Target: the HTH LytTR-type domain-containing protein from Brochothrix thermosphacta.

Target sequence: MRIEINQLDKKNNEEESAIFNIFEVSGAVEKAIDILESSVHLLVVQDINSDEFHNIKTHTILYAEYVERKIFLYTSTEVYTIGSESLVQFIKHLPNNFIRVSKNTIINIYQVQSFIAQSNGNLIITMKGNEKLMVSRRYVKSLKEALIISAS

Starting minibinder: LEIKAEPRLMRKILAIYLEVTEGVENNPGTTQDEAEALVRRLARDFGVDDEHTEQIIAALREFMASLQ

Structure prediction before any mutation:
Amino acid sequence: MRIEINQLDKKNNEEESAIFNIFEVSGAVEKAIDILESSVHLLVVQDINSDEFHNIKTHTILYAEYVERKIFLYTSTEVYTIGSESLVQFIKHLPNNFIRVSKNTIINIYQVQSFIAQSNGNLIITMKGNEKLMVSRRYVKSLKEALIISAS
Amino acid sequence: LEIKAEPRLMRKILAIYLEVTEGVENNPGTTQDEAEALVRRLARDFGVDDEHTEQIIAALREFMASLQ
């Protein structure tokens, strides 16, 4: 694959981008996209089992739940906690791929594996790791808007 | 009906489904044929294959039937 690098000038107010001119999305291209989409955002969290503090990359988070002034962060391997006043305050510190889907739940839209549409207008999603979550009707619009931006 | 795909494709599929179902809810006069045409257009624009496009249409049909 031919690689070209065009260095931008920060004073031109341009946004960085990557363009793949490919016939098919190969395994190598998928890995490159995963690296480029990987968040450099770090959170300082506690391990639920040991109270140890960790730095975790936000892209490893599948979903989060708010319970009694704590945020529980679910990854494929571990559960972490972080203290927060509210889900609204917490989500402000996350990349825009984290979307509130109910009163107490945020998902990482990059980690959605499947969905089932409900006839009542609710949506059941399955996260990587097989956890099923309901998207409440009042949050469906914001989820859609985030997905459209991500899919463009 | 459960629709399953690789995560990057899944974001496109779900975006299409939610965009079209929102449009139908906001415009109750939308016909089945109009809604399906919109799915096919968005699927082309996002690069969604025919198999998954038909799955979106099947889910859309169930959704529209539930509005009766």

All structures and binding outcomes here were computed, not measured.

## Design 1

With Ile3→Phe, Arg8→Lys and Glu19→Leu, computed binding fell sharply. In the binder's first helix, Lys8 lost arginine's salt bridges to target Asp34 and Glu37, while Leu19 touched target Lys144 but could not pair with its charge. Phe3 kept the backbone hydrogen bond to target Phe115. The starting sequence remained the working design.

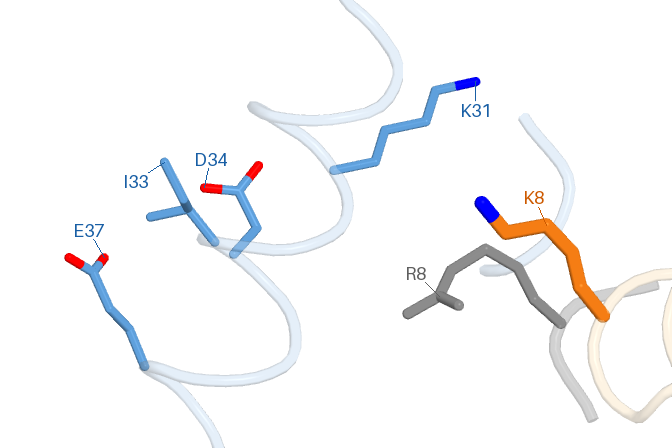
Arg8→Lys near target Ile33, Asp34 and Glu37, with the old side chain gray, the new one orange and target residues blue. Throughout, dashed lines are the polar contacts of just the one model drawn; a bond that most other predictions lack is treated as absent in the text.

## Design 2

Pro7→Leu, Glu19→Lys and Glu25→Arg made the modelled interaction much weaker, leaving no reliable placement. The glutamates had paired with target Lys144 and Arg137, so reversing their charges probably introduced repulsion. Pro7 had only grazed the target.

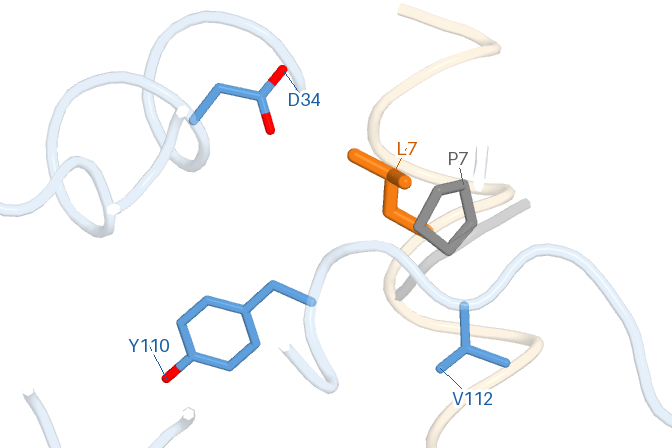
Pro7→Leu, laid onto the earlier pose, near target Asp34, Tyr110 and Val112.

## Design 3

Leu1→Ile, Met10→Leu, Arg11→His and Leu18→Tyr gave what was expected to be a far weaker binder, with an uncertain pose. Histidine, shorter and mostly neutral, could hardly replace Arg11's salt bridge to target Glu37. Tyrosine may also have crowded Leu18's site among target Leu123, Val140 and Leu143.

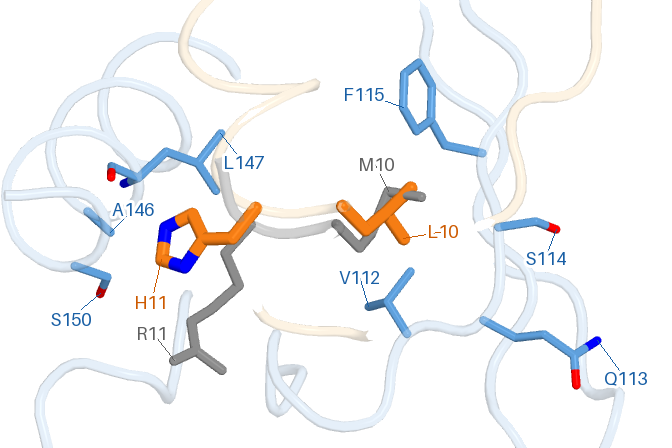
Arg11→His and Met10→Leu near target Val112, Phe115, Leu147 and Ser150.

## Design 4

Computed binding went down with Arg11→Tyr, Tyr17→Asn and Glu25→Ala. Tyr11 still lay against target Ile109 and Tyr110, but lacked the salt bridge to Glu37 and hydrogen bond to Ser150. The smaller Asn17 reached target Phe115 but no longer Ala117, and Ala25 gave up the pairing with target Arg137. Any of these losses could have contributed.

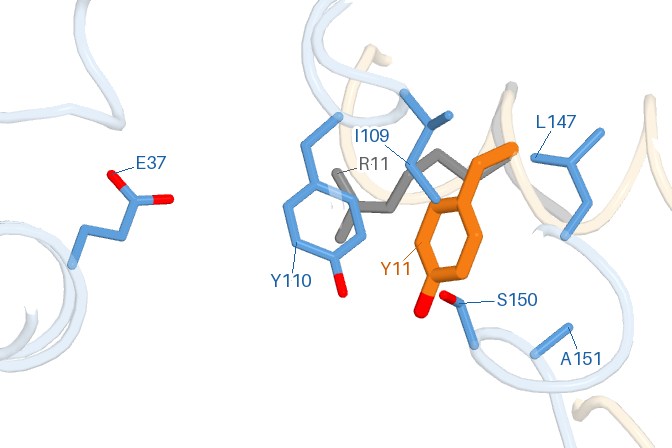
Arg11→Tyr near target Glu37, Ile109, Tyr110 and Ser150.

## Design 5

The modelled interaction weakened greatly with Glu2→Met, Lys4→Tyr, Arg11→Leu and Glu19→Asp. No dependable pose emerged. Hydrophobic replacements could not reproduce Glu2's hydrogen bond to target Ser114 or Arg11's polar contacts, a likelier cause than Asp19, which preserved its charge.

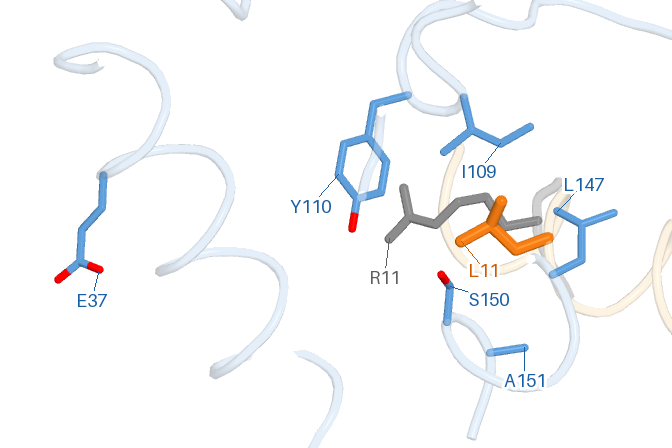
Arg11→Leu near target Glu37, Tyr110, Leu147 and Ser150.

## Design 6

Arg8→Glu, Met10→Leu and Thr30→Ile left computed binding about the same, and were not kept. Leu10 covered target Val112 through Phe115 as methionine had, and position 30 stayed off the interface. Glu8 made no lasting contact, and binder Arg11 also let go of target Glu37. The salt bridges to this acidic patch therefore seemed dispensable.

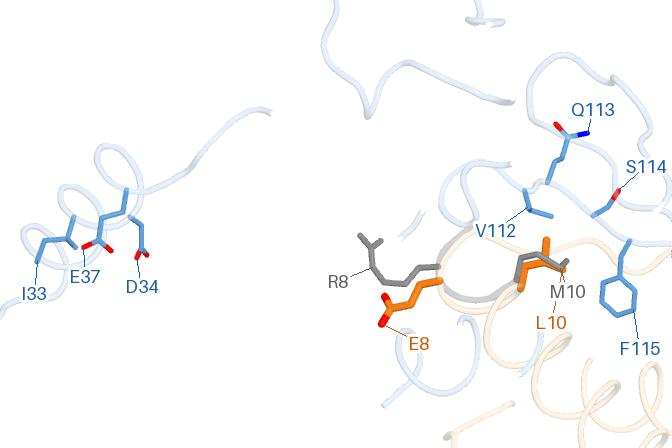
Met10→Leu and Arg8→Glu with target Asp34, Glu37 and Val112 through Phe115.

## Design 7

Tyr17→Phe, Glu19→Asp, Phe46→His and Phe63→His strengthened the modelled interaction, and this became the working design. Phe17 stayed against target Phe115 and Ala117, a nonpolar surface with no apparent need for tyrosine's hydroxyl. Asp19 retained the salt bridge to target Lys144. On the second helix, position 46 moved from target Ala151 to Ile149, while His63 on the third had no steady partner. These contacts did not clearly explain the gain.

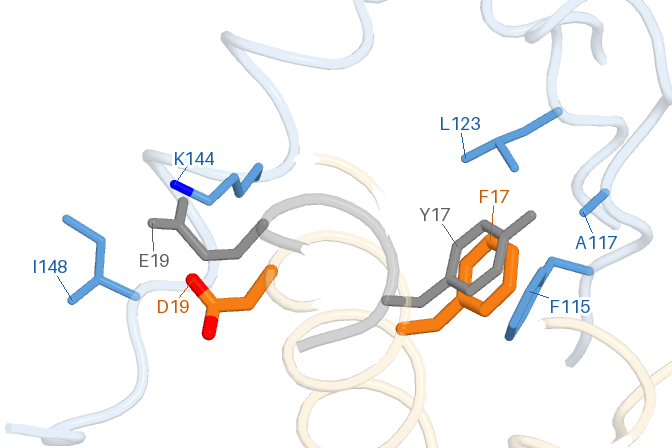
Tyr17→Phe and Glu19→Asp near target Phe115, Ala117 and Lys144.

## Design 8

With Glu2→Tyr, Ile3→Gln and Arg8→Trp, the design was expected to be a much weaker binder. Glu2 had bonded to target Ser114 and Lys132, Ile3 to the backbone of Phe115, and Arg8 to the acidic patch. None of the replacements held contact, and the pose shifted. Release of the binder's N-terminal segment from the target strand was a plausible cause.

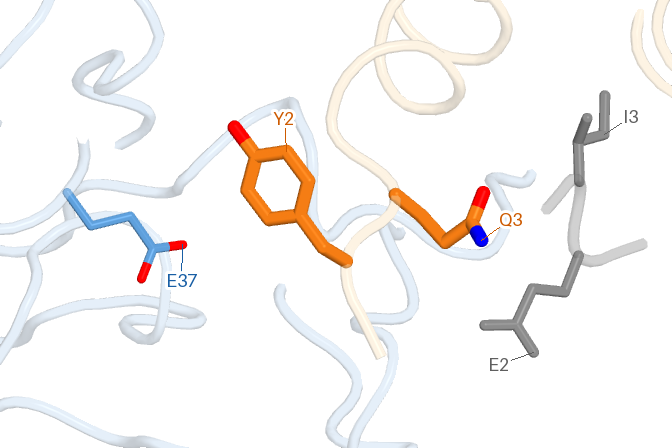
Glu2→Tyr and Ile3→Gln, with the old binder laid onto the new pose and target Glu37 drawn.

## Design 9

Leu1→Gln, Met10→Ala and Phe17→Tyr sent computed binding steeply down. Met10 had spanned target Val112 through Phe115, whereas alanine reached only Gln113. That lost packing was the likeliest cause, since position 1 remained peripheral and Tyr17 touched the same residues as phenylalanine.

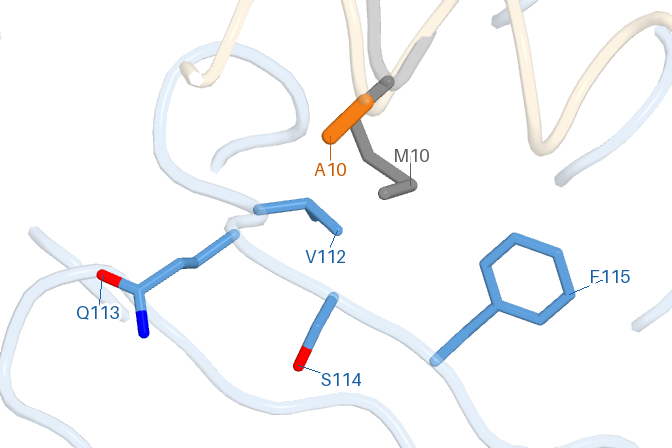
Met10→Ala beside target Val112, Gln113, Ser114 and Phe115.

## Design 10

After Ala5→Asn, Phe17→Ile and Glu22→Arg, the modelled interaction was far weaker and the binder could not be placed with confidence. Arg22 put a positive charge where glutamate had paired with target Lys144, and Ile17 removed the ring lying against target Phe115 and Ala117. Both probably hurt. Ala5 had bonded to target Gln113 through its backbone, so asparagine's effect was unclear.

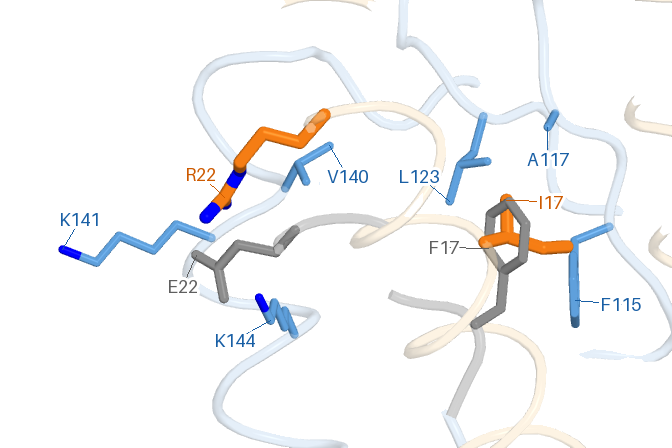
Phe17→Ile and Glu22→Arg near target Phe115, Ala117, Lys141 and Lys144.

## Design 11

Leu14→Gly, Phe17→Tyr, His46→Leu and Ala59→His produced a large drop in computed binding and no trustworthy pose. Glycine removed Leu14's packing against target Phe115 and may have loosened the first helix. His46 had touched target Ile149, and Ala59 had no steady target contact.

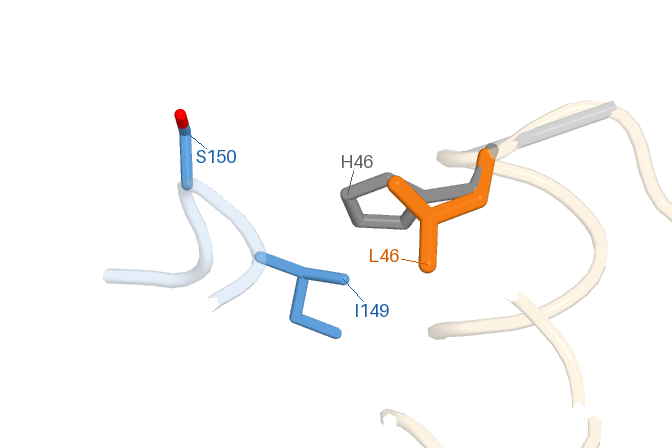
His46→Leu, laid onto the earlier pose, near target Ile149 and Ser150.

## Design 12

A far weaker binder was expected from Glu2→Lys, Lys4→Ser and Leu18→Pro, with no settled pose. Lys2 reversed the charge that had paired with target Lys132, and Ser4 shortened a side chain resting on target Ser114. Proline, unable to donate a backbone hydrogen bond, probably distorted the helix where Leu18 had filled a hydrophobic site.

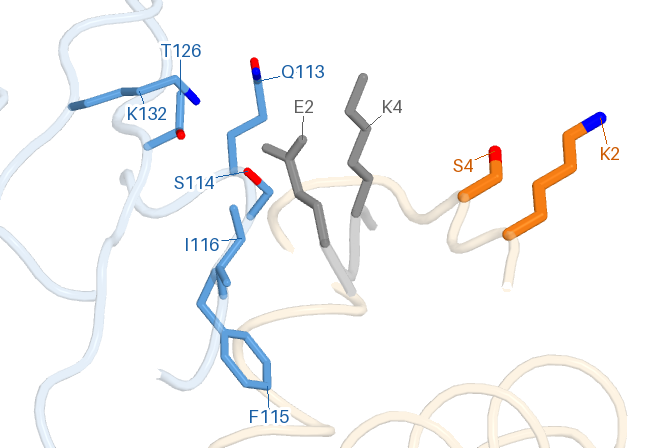
Glu2→Lys and Lys4→Ser, laid onto the earlier pose, near target Ser114, Ile116 and Lys132.

## Design 13

Leu1→Ile, Arg11→Gly and Phe17→Ile weakened the modelled interaction considerably. Gly11 lost arginine's packing on target Ile109 and Tyr110 and its bridge to Glu37, and only brushed Leu147. Ile17 kept target Phe115 but lost Ala117, while position 1 stayed marginal. The pose shifted, perhaps because both smaller side chains left gaps.

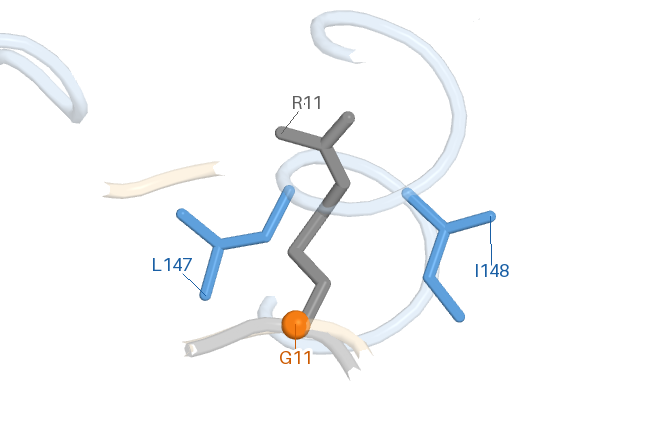
Arg11→Gly near target Leu147 and Ile148, with the old binder laid onto the new pose.

## Design 14

With Leu1→Gln, Leu14→Arg and His46→Leu, computed binding went far down and the pose became uncertain. Arg14 brought a long, charged side chain to where leucine had met target Phe115, probably a poor fit for that hydrophobic surface. Any cost of replacing His46 beside target Ile149 could not be separated out.

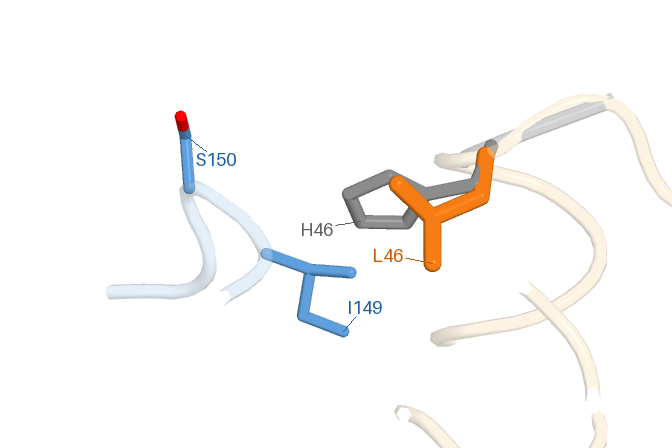
His46→Leu beside target Ile149 and Ser150, laid onto the earlier pose.

## Design 15

Met10→Leu, Thr31→Ala and His46→Asp gave what was expected to be a stronger binder, which became the working design. Leu10 preserved the packing on target Val112 through Phe115, Asp46 left target Ile149, and position 31 stayed out of contact. The pose shifted: binder Arg8 and Lys12 met target Ala151, and Arg11 regained its hydrogen bond to Ser150, while Ala5 lost its backbone bond to Gln113. The new seating may have helped, but no single edit could be credited.

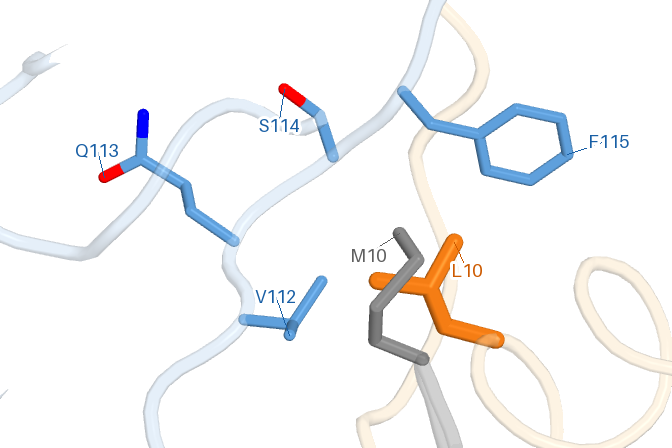
Met10→Leu against target Val112, Gln113, Ser114 and Phe115.

## Design 16

Computed binding was essentially unchanged by Leu1→Gln, Asp49→Ser and Ile57→Val, so the working design stood. Gln1, like leucine, only skimmed target Phe115 and Ile116, and positions 49 and 57 had no steady target contact before or after.

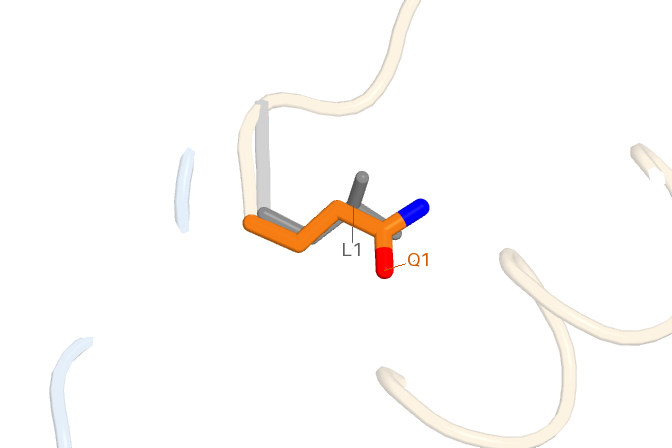
Leu1→Gln, with no target residue close enough to be drawn.

## What the predictions favored

Design 15 was the best overall, with a confidently modelled interface and far stronger computed binding than the start. It carried Met10→Leu, Tyr17→Phe, Glu19→Asp, Thr31→Ala, Phe46→Asp and Phe63→His.

Final sequence: LEIKAEPRLLRKILAIFLDVTEGVENNPGTAQDEAEALVRRLARDDGVDDEHTEQIIAALREHMASLQ

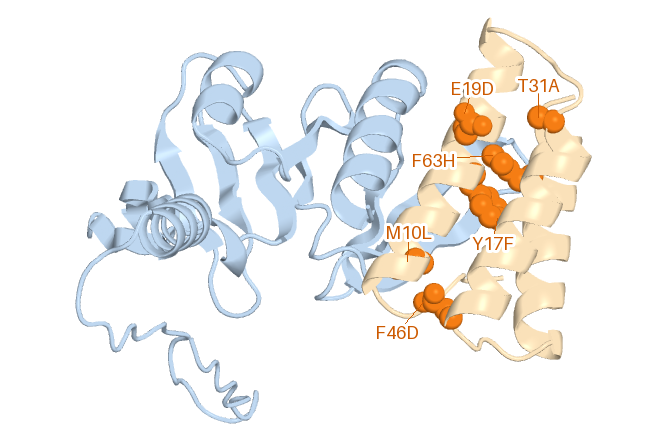
The final complex, with the target pale blue, the binder pale orange and side chains that differ from the start as orange spheres.

The predictions favored a hydrophobic face on the binder's first helix: leucine or methionine at 10, Ile13, Leu14 and an aromatic ring at 17 around target Phe115, with Leu18 against target Leu123, Val140 and Leu143. Arginine was preferred at 11, where it packed on target Tyr110 and Leu147 and hydrogen-bonded to Ser150.

Around that face, the models favored acidic residues at binder positions 19 and 22 for target Lys144, Glu2 for target Ser114 and Lys132, and Ile3's backbone bond to target Phe115. Binder His63, Ser66 and Leu67 ended up around target Gly121, though their contributions were not isolated. Positions 1, 49 and 57 appeared tolerant, and Arg8's salt bridges were not required.

Because edits came in groups, the things to avoid were inferences: positive charges facing the target's lysines, replacing Arg11, shrinking the side chains at 10 or 17, and putting glycine, proline or charge into the helix's hydrophobic face.